# A nanobody against an Acetobacteraceae DUF1971 protein

The nanobody covered a mixed surface on its target, a DUF1971 domain-containing protein from Acetobacteraceae. A short helical segment led into an exposed strand, with aromatic side chains close by and arginine, lysine and glutamate around the edges. All structures and changes in binding described here were computed from modelled interfaces, and none was measured.

Target sequence: MKPYRITSEFNEITLPAGLRQRHATKAGVWAVIRILEGTATLVYVDTGEVRHLTPCEPGLIKPEQTHYLKLSGLVRLKLEFYDSDPVHSL

Starting nanobody: QVQLVESGGGLVQAGGSLRLSCAASGFTFSTSDMGWYRQAPGKQRELVAAIFSGGGTDYGDSVKGRFTISRGNAKNTVYLQMNSLSVEDTAVYYCAREKEIEGFVFLGASGAYWGQGTQVTVSS

The two are predicted to dock like this:
Amino acid sequence: MKPYRITSEFNEITLPAGLRQRHATKAGVWAVIRILEGTATLVYVDTGEVRHLTPCEPGLIKPEQTHYLKLSGLVRLKLEFYDSDPVHSL
Amino acid sequence: QVQLVESGGGLVQAGGSLRLSCAASGFTFSTSDMGWYRQAPGKQRELVAAIFSGGGTDYGDSVKGRFTISRGNAKNTVYLQMNSLSVEDTAVYYCAREKEIEGFVFLGASGAYWGQGTQVTVSS
């Protein structure tokens, strides 16, 4: 199965402010952050792990995993939402 | 109508413990994501802990390891166990029902519902 929802594209100006602050997906919801151009930094609050996302390196969010994005420059990205673990579809 | 009623605050000596409770009504508690926040005089309200409907949790850095959030779905109640309290923990503590938008839960968002707060005072 593929994502049940894909957002429009966001850039460093249009990205909703809430995504740059602590948030999580609901129970049973995975998200994939896809970088189309540029880079973004993904911080997982629970572990302190920091990932540098690129067009070749998407970000995976597990259900109820608190995280936020940091942006330092130009970026284009979109989000994909899944109702099951998408790790085998990445 | 959503109601959140905090209790369990009070005066405690440094190193001591308190347990806060938040009785919730007016919504489906078991599918809601809940949090505890605090505000000290002259400071912004800050996240203390969040507990999601599926059991996931998040803690503010200054309380991690000392505080534990839990929930009793049968009692529509959220709890905050606070151990090893210090003067810096003195604040009004607020229970919150977190805002959900399109599959995300935003912690501390303007659309959250808040209780009236309960005062916790830690003396040295």

In the starting design, the binder's CDR3 lay along the exposed strand, with G103, V105 and L107 pairing their backbones with target K26, A24 and R22. Binder F104 and F106 rested against the region around target L19 and H23. In CDR2, F52 and the backbone of G54, G55 and G56 met target E64. Acidic binder residues formed salt bridges with the target: D33 and E100 with K26, D58 and D61 with R22, and E102 with R5.

## Target K26 and the CDR3 loop

Binding with T31V/E100L was predicted to worsen sharply from the starting design. Binder T31 had made a backbone hydrogen bond to target K26, and E100 had lain against that lysine in a salt bridge. The variant could not be placed reliably on the target. Leucine cannot pair with a charge, which is a plausible cause, although neither mutation was tried alone.

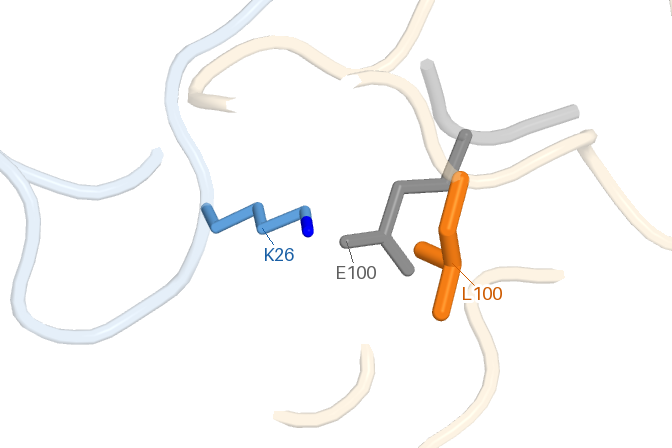
E100L beside target K26, with the old side chain in gray, the new one in orange and the target in blue. In every panel, a dashed line is a polar contact in that particular model; some don't hold up in repeat predictions, and the text doesn't count them.

According to the prediction, the S110N variant bound less well than the starting design. This CDR3 position made no lasting contact with the target as either serine or asparagine, so the contacts did not explain the loss.

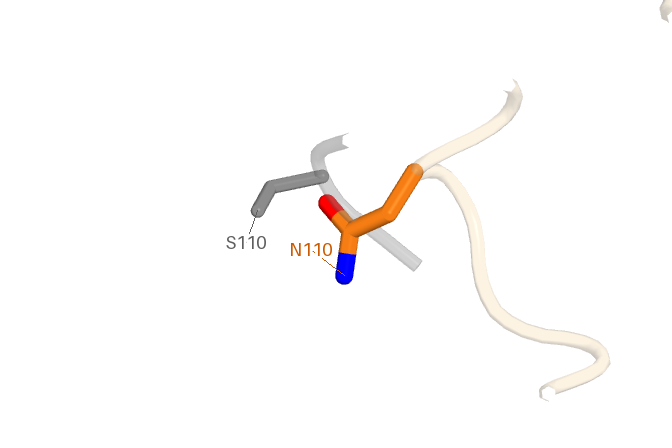
S110N, with no target residue near enough to be drawn.

Against the target, the V105I form was predicted to perform far worse than the starting design. Isoleucine kept both the backbone pairing with target A24 and the packing against K26. Its extra methyl group may have been awkward in a close-fitting site, but the contacts themselves showed no cause.

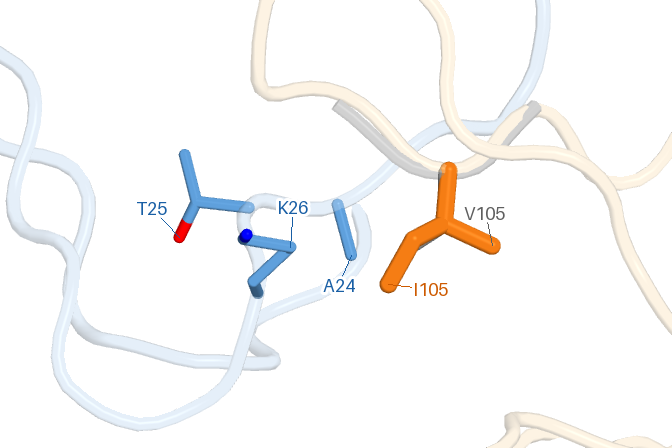
V105I beside target A24, T25 and K26.

In silico, S110N/G111A raised affinity, and this variant replaced the start as the best design so far. Neither CDR3 position touched the target consistently, before or after. Since S110N alone had been unfavorable, the gain appeared to need G111A, by itself or together with the asparagine. Alanine restricts the backbone more than glycine does and may have steadied the loop.

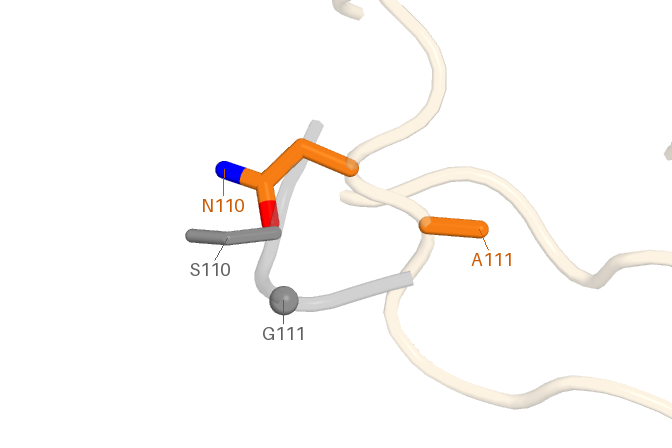
S110N/G111A, with no target residue within drawing distance.

Binding with G56N/L107V was computed to weaken relative to the S110N/G111A design. Binder N56 kept the backbone hydrogen bond to target E64 and added packing and a bond to that residue's backbone. V107 met target R22 much as leucine had, and binder E100 regained a salt bridge to K26. The added contacts thus brought no benefit, and the reason for the loss was unclear.

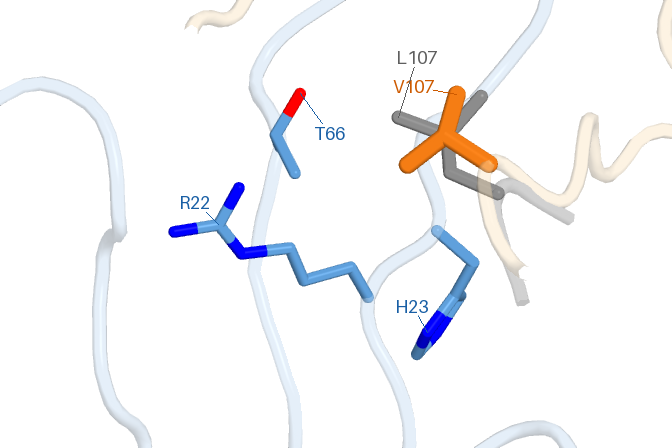
L107V among target R22, H23 and T66.

The prediction had the V105R variant binding far more weakly than the best design so far. Valine had paired with the backbone of target A24 while leaning on K26, whereas arginine gave no dependable model of the complex. A long, positive side chain beside a lysine was probably a poor match in both size and charge.

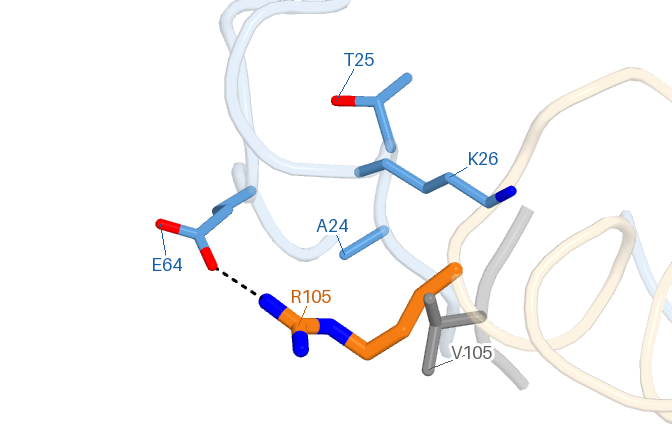
V105R near target A24, T25, K26 and E64.

The G103E form performed better against the target in the model, and it became the best design so far, with S110N/G111A retained. Glycine had offered only a backbone pairing with target K26. Glutamate kept it, lay against Y4, V29 and F81, hydrogen-bonded to Y4 and formed a salt bridge with R5. Its nonpolar stem and charged tip seemed to suit a hydrophobic patch with a polar rim. Meanwhile, the backbone bond of binder E102 moved from target R5 to K26, and binder T31 and D33 lost their bonds to K26.

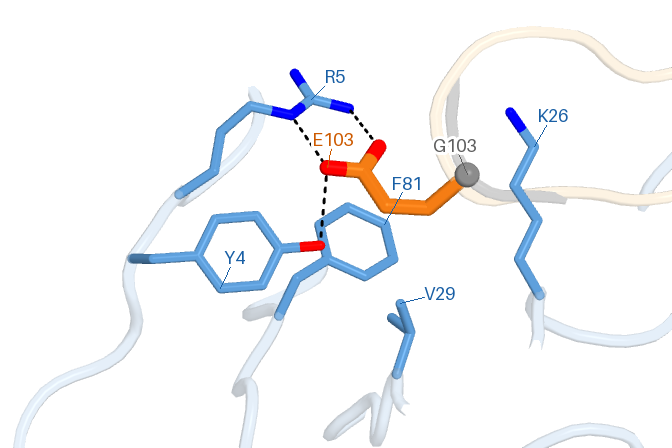
G103E among target Y4, R5, K26, V29 and F81.

## CDR2 and target E64

In silico, F52Y greatly lowered affinity compared with the design carrying G103E. Binder F52 had sat against target A24 and E64, and with tyrosine no trustworthy bound arrangement emerged. The only addition was a hydroxyl, which suggested that the tip of the ring had little room or no suitable polar partner.

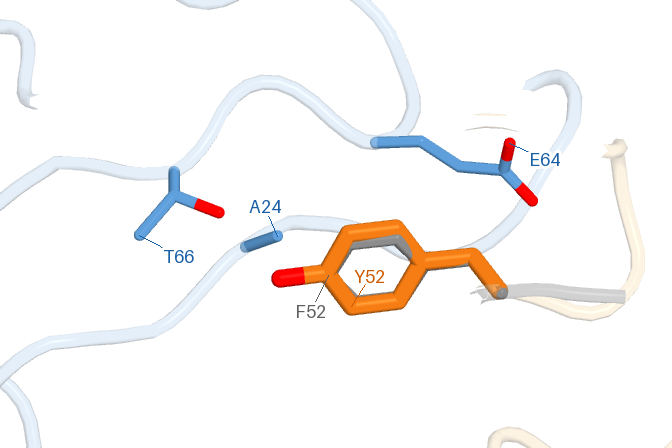
F52Y laid onto the earlier design's pose, beside target A24, E64 and T66.

Predicted binding with G54Y/D58K fell steeply below that of the best design so far. Binder G54 had bonded to target E64 through its backbone, while D58 had formed a salt bridge with R22 and touched T66. The variant's placement was uncertain. A bulky ring in the glycine-rich turn could have been responsible, as could a positive charge facing R22.

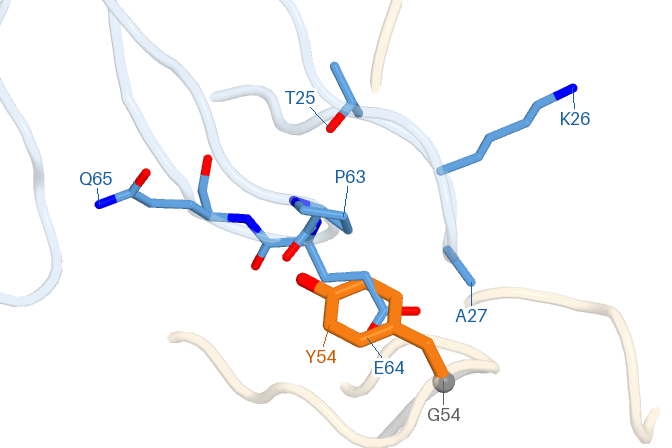
G54Y laid onto the earlier design's pose, near target residues including K26, A27 and E64.

## The target strand and the loops along it

According to the prediction, the E103G/V105I variant bound worse than the best design so far. Returning to glycine removed the side-chain contacts with target Y4, R5, V29 and F81, and the backbone bond of binder E102 shifted back from K26 to R5. I105 kept valine's contacts. The direction agreed with the earlier single mutations, which had favored glutamate at 103 and valine at 105.

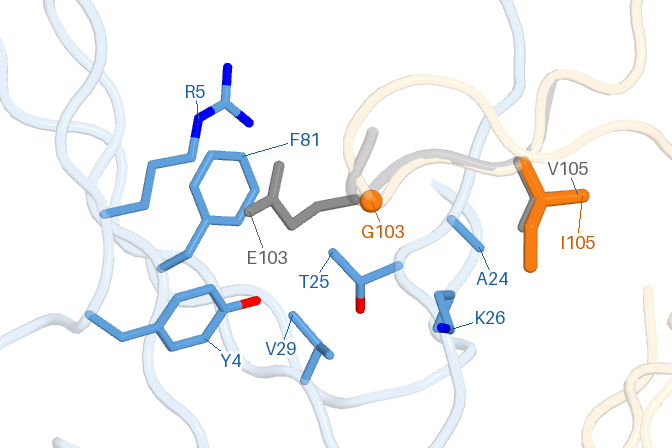
E103G/V105I with target residues including Y4, R5, A24 and K26.

Against the target, the S53K/L107Y form was expected to fare far worse than the best design so far. Binder S53 had only grazed target A27 and E64, and lysine found no steady partner. Y107 lay against target R22 and H23 but lacked leucine's backbone pairing with R22, and binder D61 lost its salt bridge to the same arginine. The larger ring may have displaced this end of CDR3, though S53K could also have contributed.

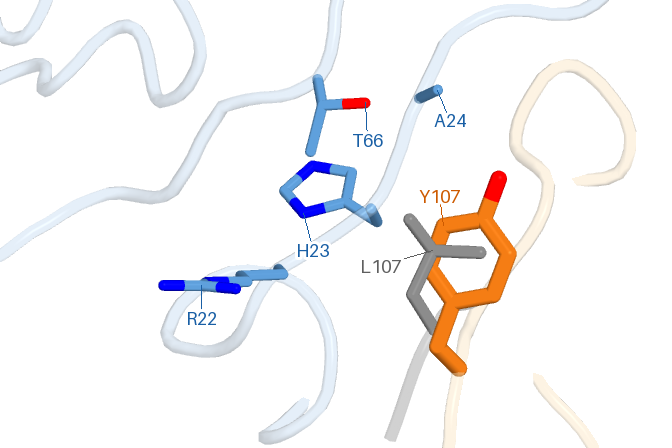
L107Y beside target R22, H23, A24 and T66.

In silico, Y59E/F104R cut affinity severely. Binder F104 had nestled among target L19, H23, T25, L79 and F81, whereas arginine merely brushed A24, T25 and K26. In CDR2, position 59 lost its backbone bond to target R22, and G55 and G56 lost theirs to E64. A charge was probably unsuited to the largely hydrophobic pocket, but the effects of the two mutations could not be separated.

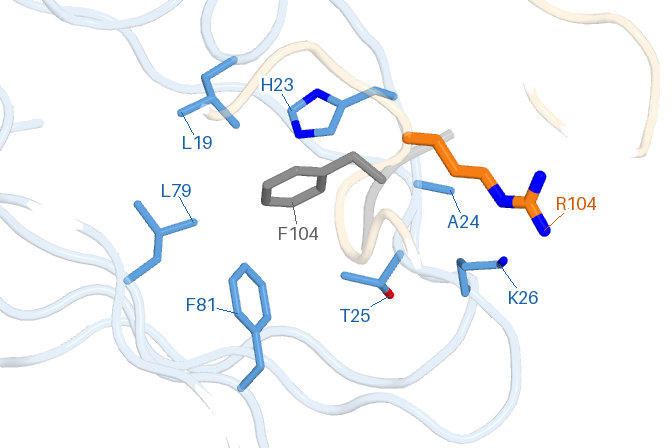
F104R with target residues including L19, H23, T25, L79 and F81.

Binding with E103L was predicted to drop far below that of the best design so far. Leucine still covered target Y4, V29 and F81, touched R5 and paired with the K26 backbone, but it gave up the hydrogen bond to Y4 and the salt bridge to R5. Binder D33 regained its bridge to K26, while E102 lost its bond there and F106 left target L19. The comparison suggested that glutamate's carboxylate mattered beyond the space it filled.

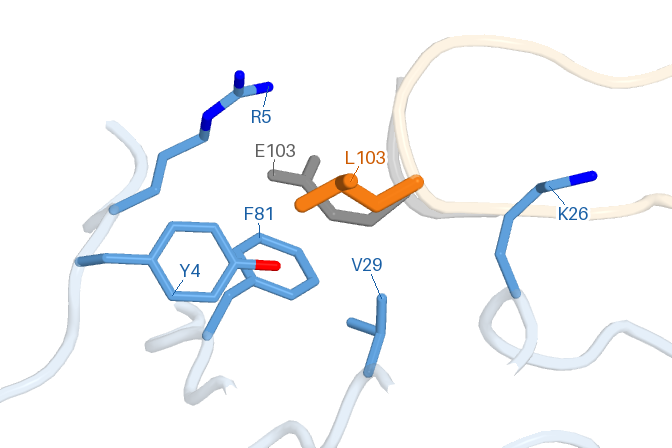
E103L among target Y4, R5, K26, V29 and F81.

By the prediction, the G54H variant bound much less well than the best design so far. Histidine reached target A27, but the backbone hydrogen bonds to E64 disappeared at binder positions 54, 55 and 56 alike. Glycine can adopt backbone angles that other residues disfavor, so the new side chain had probably reshaped the whole turn.

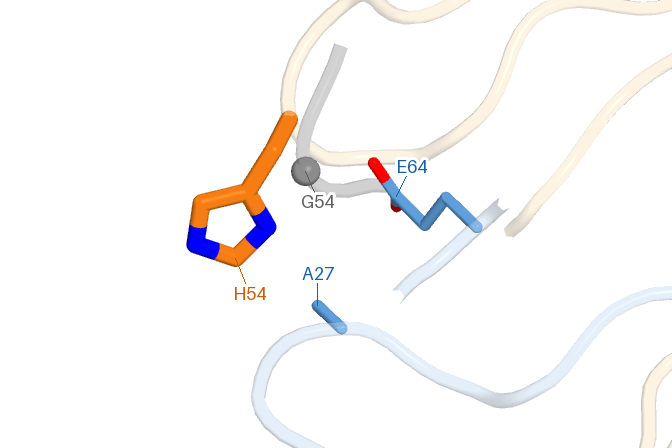
G54H beside target A27 and E64.

The modelled G56A/V105A form performed far worse against the target than the best design so far. Binder A56 no longer bonded to target E64, and A105 kept its backbone pairing with A24 but lost contact with K26. Either a disturbed CDR2 turn or thinner packing in CDR3 could have accounted for this.

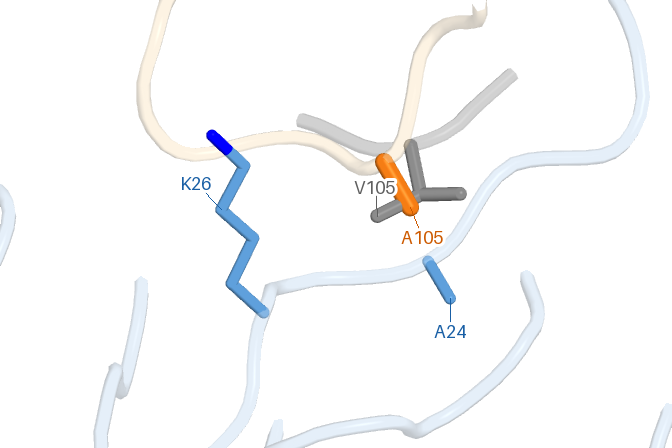
V105A beside target A24 and K26.

## Around target L19, H23 and E64

In silico, D33G/F104I increased affinity, and both mutations joined G103E and S110N/G111A in the best design so far. Binder D33, by then without its salt bridge to K26, had sat near the like charge of target E64, and glycine made no steady contact. I104 kept target L19 and H23 but gave up T25, L79 and F81. Binder V105 also came away from K26, and F106 from H23. Relief of charge repulsion may have outweighed the lost packing, or isoleucine may have fitted with less strain; no variant distinguished these readings.

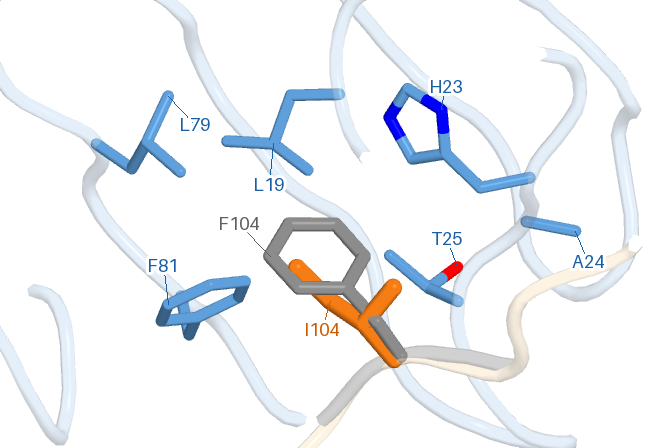
F104I among target L19, H23, A24, T25, L79 and F81.

Binding with S53A/F106D was computed to worsen greatly from the design carrying D33G/F104I. In that design, binder S53 had a backbone hydrogen bond to target E64, which alanine scarcely reached. F106 had covered target G18 and L19, while aspartate made only glancing contact with G18, R22 and H23. Trading a ring for a charge on this nonpolar helical surface was a likely cost, alongside the loss in CDR2.

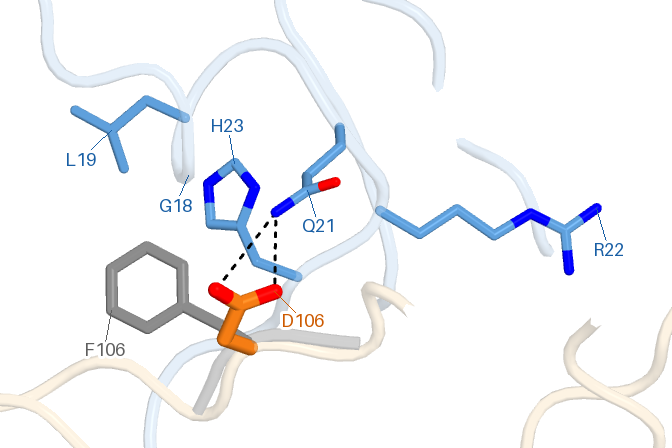
F106D near target G18, L19, Q21, R22 and H23.

According to the prediction, the F52H variant bound more weakly than the best design so far. Histidine stayed against target E64 and added a hydrogen bond to T66, but it left A24, and binder G55 and G56 lost their bonds to E64. Taken with F52Y, this suggested that a wholly nonpolar ring best supported the neighboring turn.

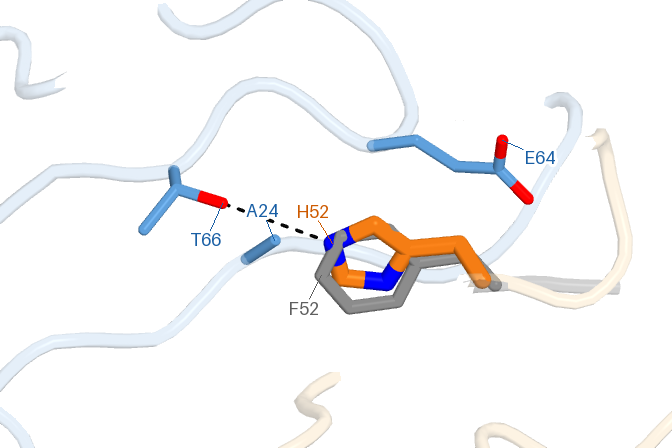
F52H beside target A24, E64 and T66.

Against the target, the I104N/F106Y form was predicted to do far worse than the best design so far. Binder I104 had rested on target L19 and H23, and F106 on G18 and L19. The variant yielded no reliable complex, so its contacts were unknown. Both mutations added polarity around L19, which plausibly undermined the hydrophobic contact there.

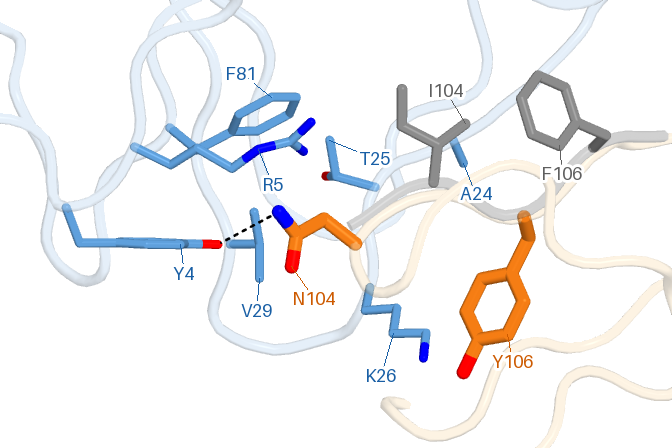
I104N/F106Y with target residues including Y4, R5, K26 and F81.

## The interface as a whole

The best design overall carried D33G/G103E/F104I/S110N/G111A. It was predicted to bind far better than the start, and its interface was modelled with confidence.

Final nanobody: QVQLVESGGGLVQAGGSLRLSCAASGFTFSTSGMGWYRQAPGKQRELVAAIFSGGGTDYGDSVKGRFTISRGNAKNTVYLQMNSLSVEDTAVYYCAREKEIEEIVFLGANAAYWGQGTQVTVSS

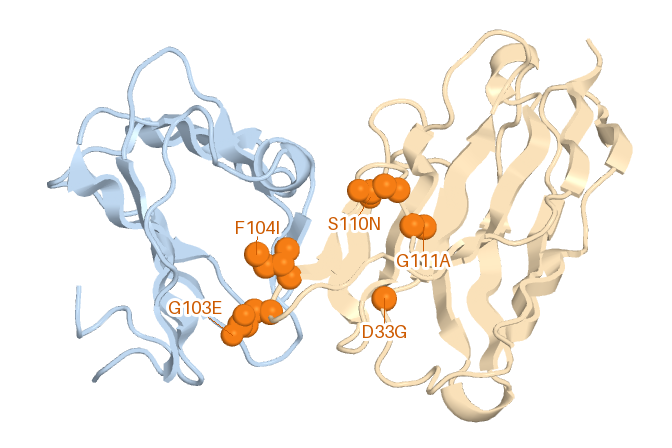
The whole final complex, with the target in pale blue, the binder in pale orange and the side chains that differ from the start as orange spheres.

The predictions favored a CDR3 whose backbone paired with target K26, A24 and R22 through binder positions 103, 105 and 107. Glutamate was preferred at 103, where it reached target Y4 and R5 as well as the hydrophobic patch beside them. Valine at 105 and leucine at 107 were never bettered, and the surface around target L19 suited nonpolar side chains, with isoleucine or phenylalanine at 104 and phenylalanine at 106. Away from the target, N110 and A111 were favored as a pair.

In CDR2, the predictions favored phenylalanine at 52 and an intact glycine turn from 54 to 56, presenting its backbone to target E64. The best design kept acidic side chains facing the target's basic ones, with D58 and D61 at R22, E100 at K26, and E102 and E103 at R5. It lacked the acid at 33 near E64, a change tested only together with F104I. The changes to avoid, by these predictions, were larger residues at 105, more polar rings at 52 and side chains in the glycine turn. On the less direct evidence of paired mutations, the same went for polar or charged residues at 104 and 106, and for removing the acids that faced target R22 and K26.